# Substitutions in a minibinder against a bacterial PIN domain

The target was a bacterial PIN domain-containing protein: MVEEVSYVLDSFALIGYLENEPFAQEIETILYQAKDGVLRLYLHVLHLGEVYYITLREKGRDLADLSYSRIKRFPIKFVEHINEDLLLSAATIKANYPVSYADSFAAALAKMNNAALLTGDPDFRKLEKDGVLKIAWLT

The starting design was a 76-residue minibinder: MEVDLRLLRSRETRELFRDLLRALAEESGSEDRTFGSLFFIDVDEDDPDYEKLKKYIEENPVAREAMAELRRRIAR

Computed backbone of the complex, before any changes:
Amino acid sequence: MVEEVSYVLDSFALIGYLENEPFAQEIETILYQAKDGVLRLYLHVLHLGEVYYITLREKGRDLADLSYSRIKRFPIKFVEHINEDLLLSAATIKANYPVSYADSFAAALAKMNNAALLTGDPDFRKLEKDGVLKIAWLT
Amino acid sequence: MEVDLRLLRSRETRELFRDLLRALAEESGSEDRTFGSLFFIDVDEDDPDYEKLKKYIEENPVAREAMAELRRRIAR
Repeated sequence: MVEEVSYVLDSFALIGYLENEPFAQEIETILYQAKDGVLRLYLHVLHLGEVYYITLREKGRDLADLSYSRIKRFPIKFVEHINEDLLLSAATIKANYPVSYADSFAAALAKMNNAALLTGDPDFRKLEKDGVLKIAWLT
Repeated sequence: MEVDLRLLRSRETRELFRDLLRALAEESGSEDRTFGSLFFIDVDEDDPDYEKLKKYIEENPVAREAMAELRRRIAR
């Protein structure tokens, strides 16, 4: 089995990239690596939906629609389904940690794909400490 | 200024544009968040988002200034 470096993105990472936060350079480097086939990126459509509704609320429909259209062309594997394994893994994390339900799905997806979660959201710190998942911290 | 998305066809010019967006936003103290990531994907004239991307730059002061500075650097 060939193992590749893999990351799961969450809403925090994508919104920060869209808004050109200081860590946007890190995200762009990783996107080019994914485009070149060097690593694999995952995003669940739940978190894509969070990016959309946050952009819709803060910037209006035109920019939310445009951003959605551009993101769908990114070198990201979009996870479109919640199978039983993902559902129960996320629910278990939600039961044991003070994270949002959406955050628990990001963590579960990373765990299931043997991937690091690419985020700067401190809510994930305890999960990392307890060895539930690996985190690639954006700073 | 006439916005010319052809200036953003290469990875090099897109990376410079993004750096200019960040620098100019920081210098101005602007609360106007610019979506530099919209230009990660190459933009051809037949791209269905071409006119929307052009409009975004035209209506965003920081993006307009970044494009003007990019043009100056490319023009030599």

All structures and binding outcomes here came from computational prediction, not measurement.

The binder's second helix faced the target's N20, Q25, E28 and Y32. A long loop followed, laying binder F35 against target L18, E19, T55, K59 and L63, and binder F40 against target E28, L31, Y32, F74 and P75. Binder D47 and D49 paired with target R70, while the third helix covered target L63 and L66.

Each design was built on and compared with the incumbent, the best design up to that point. Substitutions always name binder residues.

## A25R

A25, in the second helix, had no steady target contact. With arginine there, predicted affinity rose, and this design became the incumbent. R25 hydrogen-bonded to the backbone of target E19, probably because its long side chain spanned a gap that alanine could not.

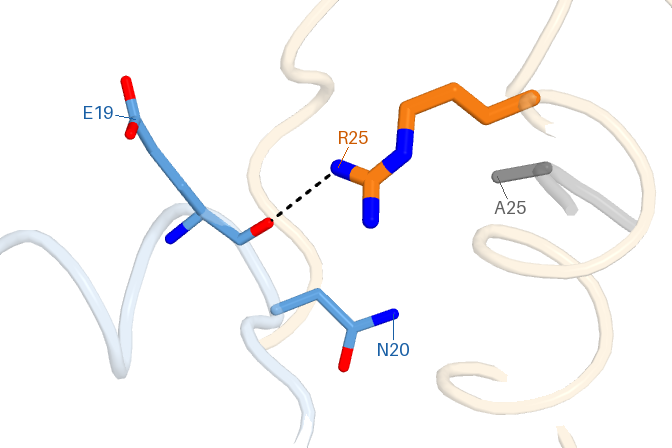
A25R beside target E19 and N20, with the old side chain gray, the new one orange and target residues blue. These views use one predicted model apiece and draw its polar contacts as dashes; the text follows the consensus of the predictions, so the two can differ.

## R14Q + L21Y + R25K + L38I

R14 bonded to target E28 and Y32, L21 grazed target N20, R25 held the target's E19 backbone, and L38 lay against target S67 and R70. The design came out behind in the prediction. Y21 packed against target N20 and I38 shifted to target L18, but Q14 lost the salt bridge and K25 the backbone bond. Those losses may have outweighed the new packing.

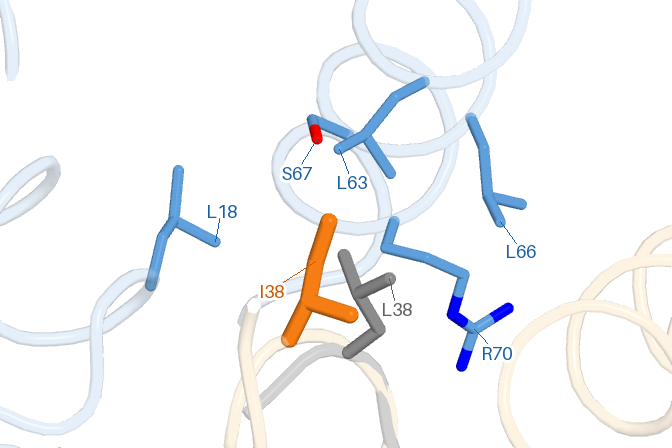
L38I among target L18, L63, L66, S67 and R70.

## K52I

K52, in the third helix, rested on target L66. Isoleucine was predicted to be deleterious. It still touched that leucine, but nearby binder D49 lost its hydrogen bond to target S69. Lysine's flexible, charged chain may suit this spot better than a branched hydrophobic one.

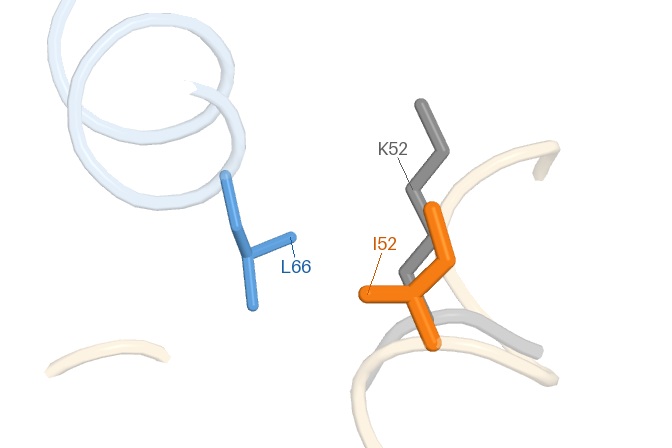
K52I next to target L66.

## R22Q

R22, in the second helix, hydrogen-bonded to target N20, including its backbone. Predicted affinity fell with glutamine. Q22 only brushed that asparagine, and binder F40 lost packing against target E28, L31 and Y32. Arginine's reach probably helped seat the binder.

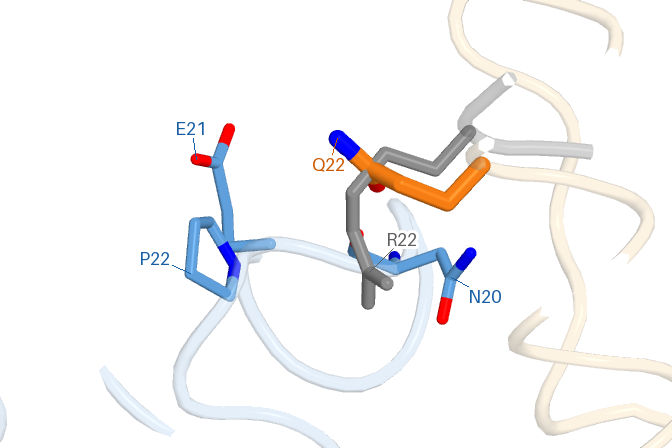
R22Q near target N20, E21 and P22.

## L38D + V43D + P48W + Y56M

L38 packed against target S67 and R70, and Y56 against target L63, while V43 and P48 skimmed target R70 and R73, respectively. The predicted effect was strongly negative, with no reliable placement of the binder. Burying aspartate at position 38 was a plausible cause, but no design tested it alone.

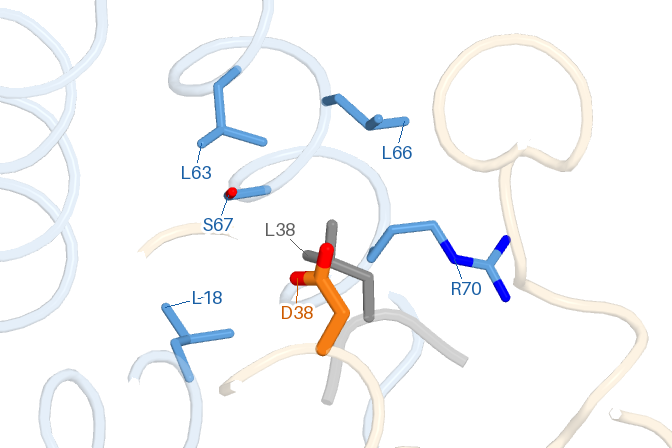
L38D, overlaid on the incumbent's pose, with target L18, L63, L66, S67 and R70.

## T34R

T34, in the long loop, made only glancing contact with target L18 and E19. Predicted affinity fell sharply with arginine. R34 touched the same residues just as lightly, so the contacts did not explain the drop. A positive charge beside binder R33 may have disturbed the loop.

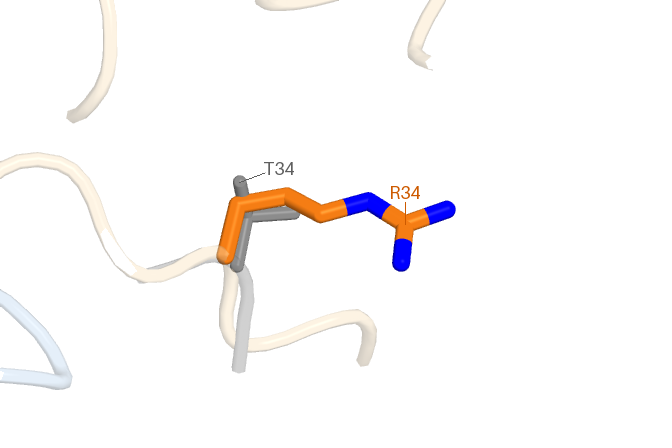
T34R, with no target residue close enough to draw.

## R14H

R14, in the second helix, formed a salt bridge with target E28 and a hydrogen bond with target Y32. Histidine was predicted to be neutral and was not retained. H14 hydrogen-bonded to the same glutamate, suggesting that this salt bridge was dispensable.

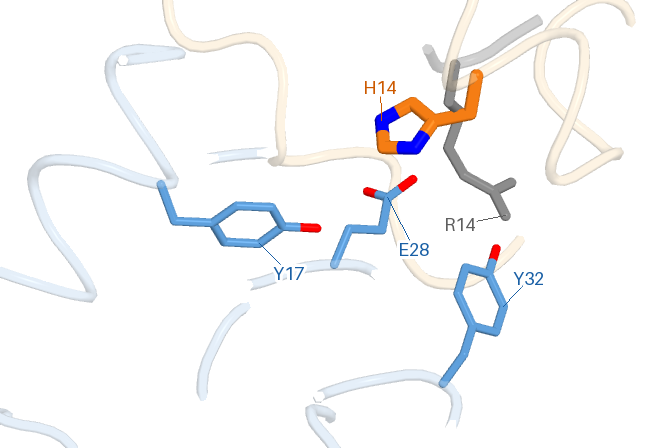
R14H with target Y17, E28 and Y32.

## R25K

R25 donated a hydrogen bond to the backbone of target E19. Lysine came out behind in the prediction. K25 hardly reached that residue, and binder R33 lost its salt bridge to target E21. Since the charge was preserved, arginine's length and guanidinium group were probably what mattered.

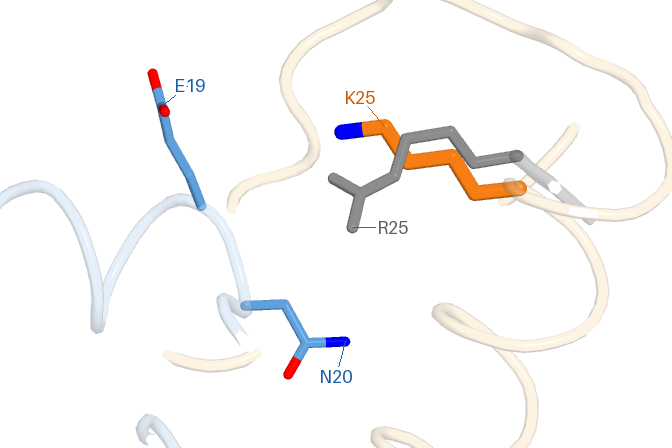
R25K near target E19 and N20.

## F40I

F40 sat against target E28, L31, Y32, F74 and P75. Predicted affinity held about level with isoleucine, and the incumbent stayed. I40 kept all of these neighbors except the proline, so the patch seemed to need hydrophobic bulk more than an aromatic ring.

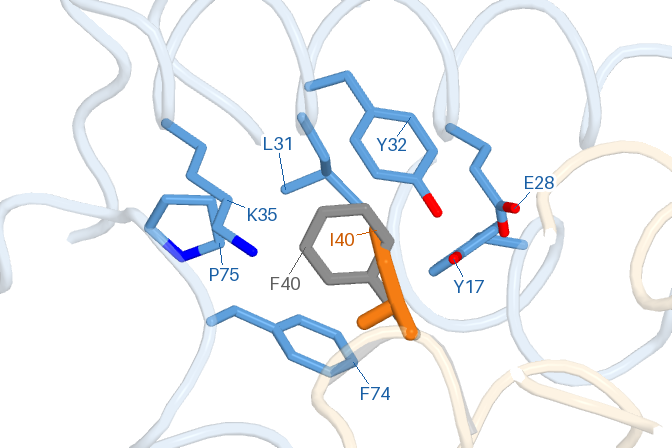
F40I among target Y17, E28, L31, Y32, K35, F74 and P75.

## T34L

T34 lay at the fringe of target L18 and E19. The predicted effect of leucine was neutral, and threonine remained. L34 added only a faint touch on target N20. Its tolerance suggested that size alone had not been arginine's problem here.

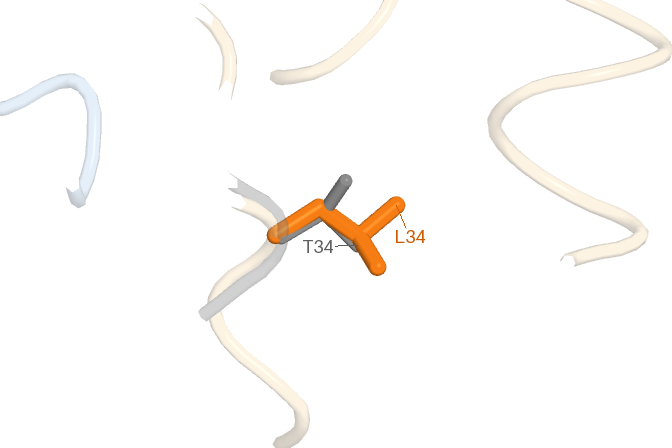
T34L, with no target residue within drawing range.

## D42N

D42, in the long loop, scarcely touched target R70. Asparagine was predicted to be beneficial and joined R25 in the new incumbent. N42 only grazed target R70 and R73, so direct contacts did not explain the gain. Elsewhere, binder T34 and G36 gained hydrogen bonds to target N20 while binder R18 and R22 lost some, hinting that the loop had resettled.

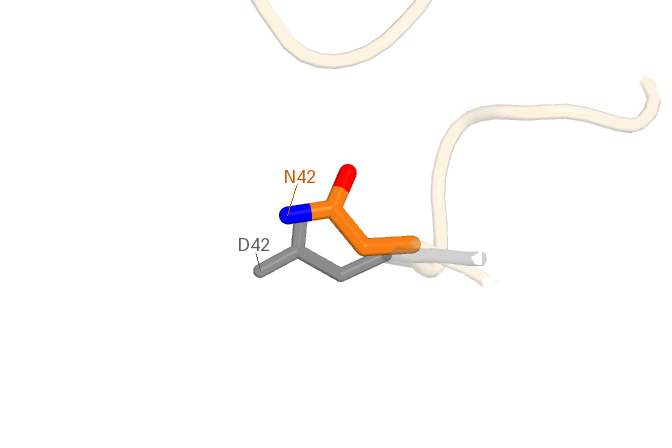
D42N, with no target residue near enough to show.

## R11L + F35H + N42S + L53D

R11 contacted target T29 and Y32, F35 packed against target L18, E19, T55 and L63, N42 skirted target R70 and R73, and L53 covered target L66 and R70. This design came out far behind in the prediction, without a dependable binding mode. Polar replacements at 35 and 53 probably undermined the hydrophobic packing, though the individual effects could not be separated.

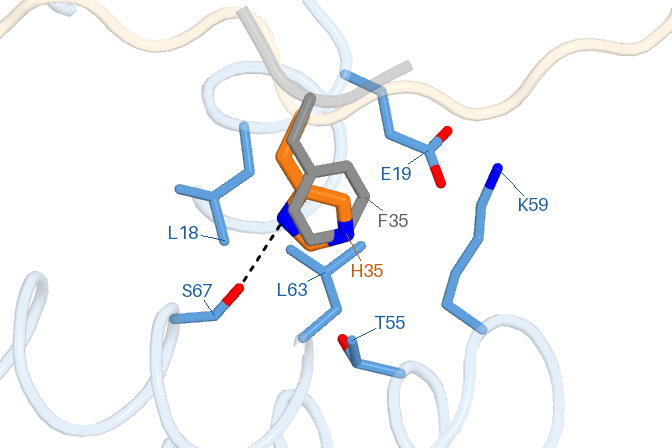
F35H with target L18, E19, T55, K59, L63 and S67.

## E15K + F40E + I41G + L53P

E15 hydrogen-bonded to target Q25, F40 filled the patch around target L31 and F74, I41 lay on target R73 and F74, and L53 met target L66 and R70. Predicted affinity fell steeply, and the binder's position became uncertain. Charge in a hydrophobic patch, a deleted side chain and proline within a helix could each have contributed.

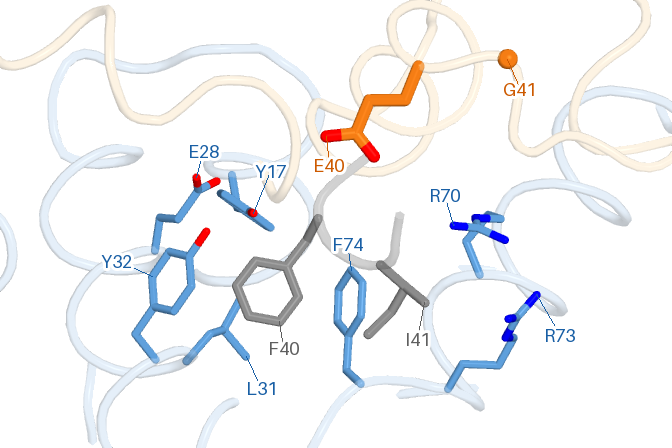
F40E and I41G, overlaid on the incumbent's pose, with target Y17, E28, L31, Y32, R70, R73 and F74.

## R14V + E15R + R22E + R25Q

These second-helix residues all bonded to the target: R14 to its E28 and Y32, E15 to its Q25, R22 to its N20 and R25 to its E19. The predicted effect was negative. None of the replacements kept a firm contact. Losing R22 and R25 was the likeliest reason, since replacing either alone had also lowered predicted affinity.

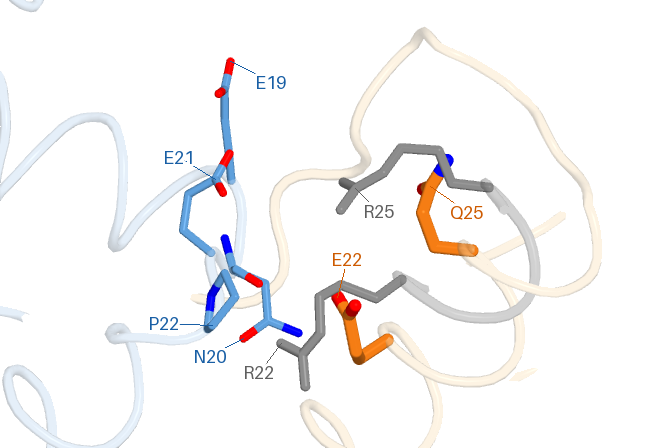
R22E and R25Q facing target E19, N20, E21 and P22.

## S37G

S37, in the long loop, packed against target Y17 and L18 and hydrogen-bonded to the tyrosine's backbone. Glycine came out level in the prediction and was not kept. G37 formed a backbone-to-backbone hydrogen bond with target L18, perhaps offsetting the lost side chain.

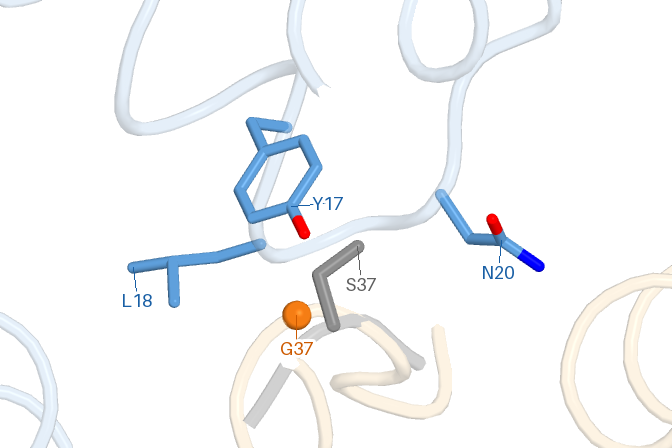
S37G beside target Y17, L18 and N20.

## R33K + T34V + S37G + R76Q

R33 contacted target E19, E21 and K59, T34 bonded to target N20, and S37 lay on target Y17 and L18. The terminal R76 had no lasting contact. Predicted affinity rose, making this the incumbent. K33 preserved the salt bridge to target E21, G37 bonded to target L18, V34 touched only lightly and Q76 stayed clear. The loop may have fitted better, but no single substitution could be credited, and S37G alone had been predicted to be neutral.

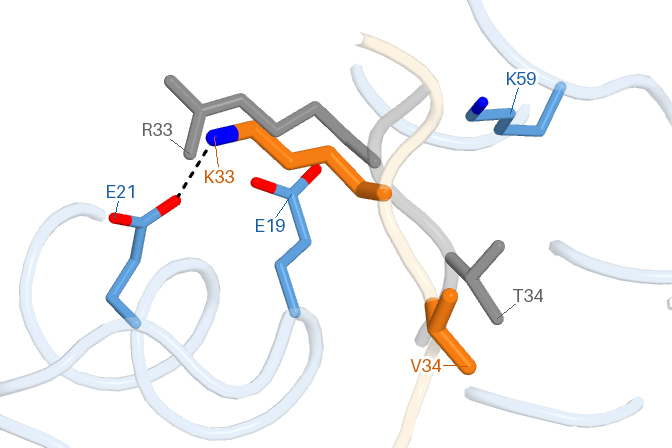
R33K and T34V near target E19, E21 and K59.

## R18A + N42S + D47N + D49Q

R18 engaged target Y17, N20 and E28, and N42 brushed target R70 and R73. D47 formed salt bridges with both of those arginines, and D49 with target R70. The combination was predicted to be deleterious. A18 kept only a backbone hydrogen bond to target N20, S42 and N47 made marginal contact, and Q49 hydrogen-bonded to target S69 and R70. Losing salt bridges at both ends of the interface was the likely cost.

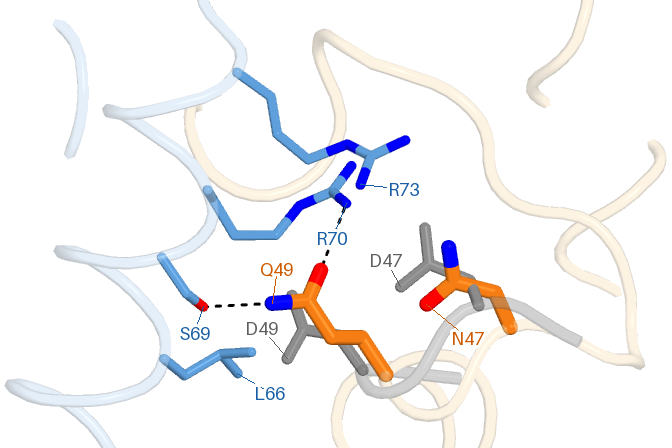
D49Q and D47N with target L66, S69, R70 and R73.

## The final design and what the target wants

The best design carried A25R + R33K + T34V + S37G + D42N + R76Q. It had a confidently modelled interface and came out far ahead of the start in the prediction: MEVDLRLLRSRETRELFRDLLRALREESGSEDKVFGGLFFINVDEDDPDYEKLKKYIEENPVAREAMAELRRRIAQ

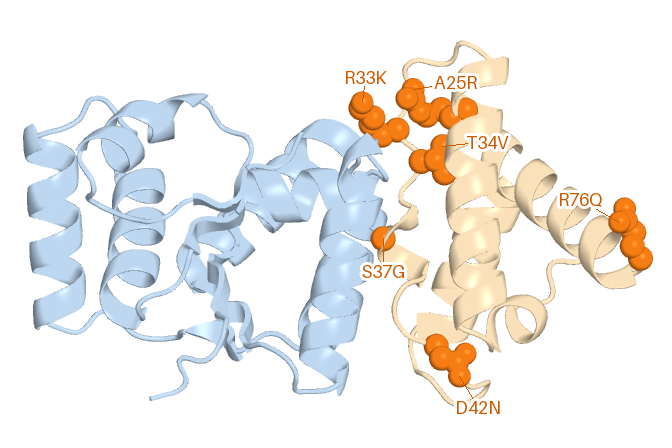
The final complex, with the target pale blue, the binder pale orange and side chains that differ from the start as orange spheres.

The predictions favored a hydrophobic center flanked by matching charges. Binder F35, L38, F40 and I41 covered the target surface around L18, L31, L63 and F74, with isoleucine also tolerated at 40. Binder K52, L53 and Y56 covered target L63 and L66.

On one flank, the predictions favored arginine at binder positions 22 and 25, near target N20 and E19, with R18 and K33 pairing with target E28 and E21. On the other, they favored keeping binder D47 and D49 opposite target R70 and R73, although that evidence came from combined substitutions. At binder position 42, asparagine was preferred to aspartate.

The predictions argued against arginine at binder position 34, isoleucine at 52, and shorter replacements for R22 or R25. Every design that put an acidic residue at binder position 38, 40 or 53 lost a reliable pose, though always alongside other substitutions.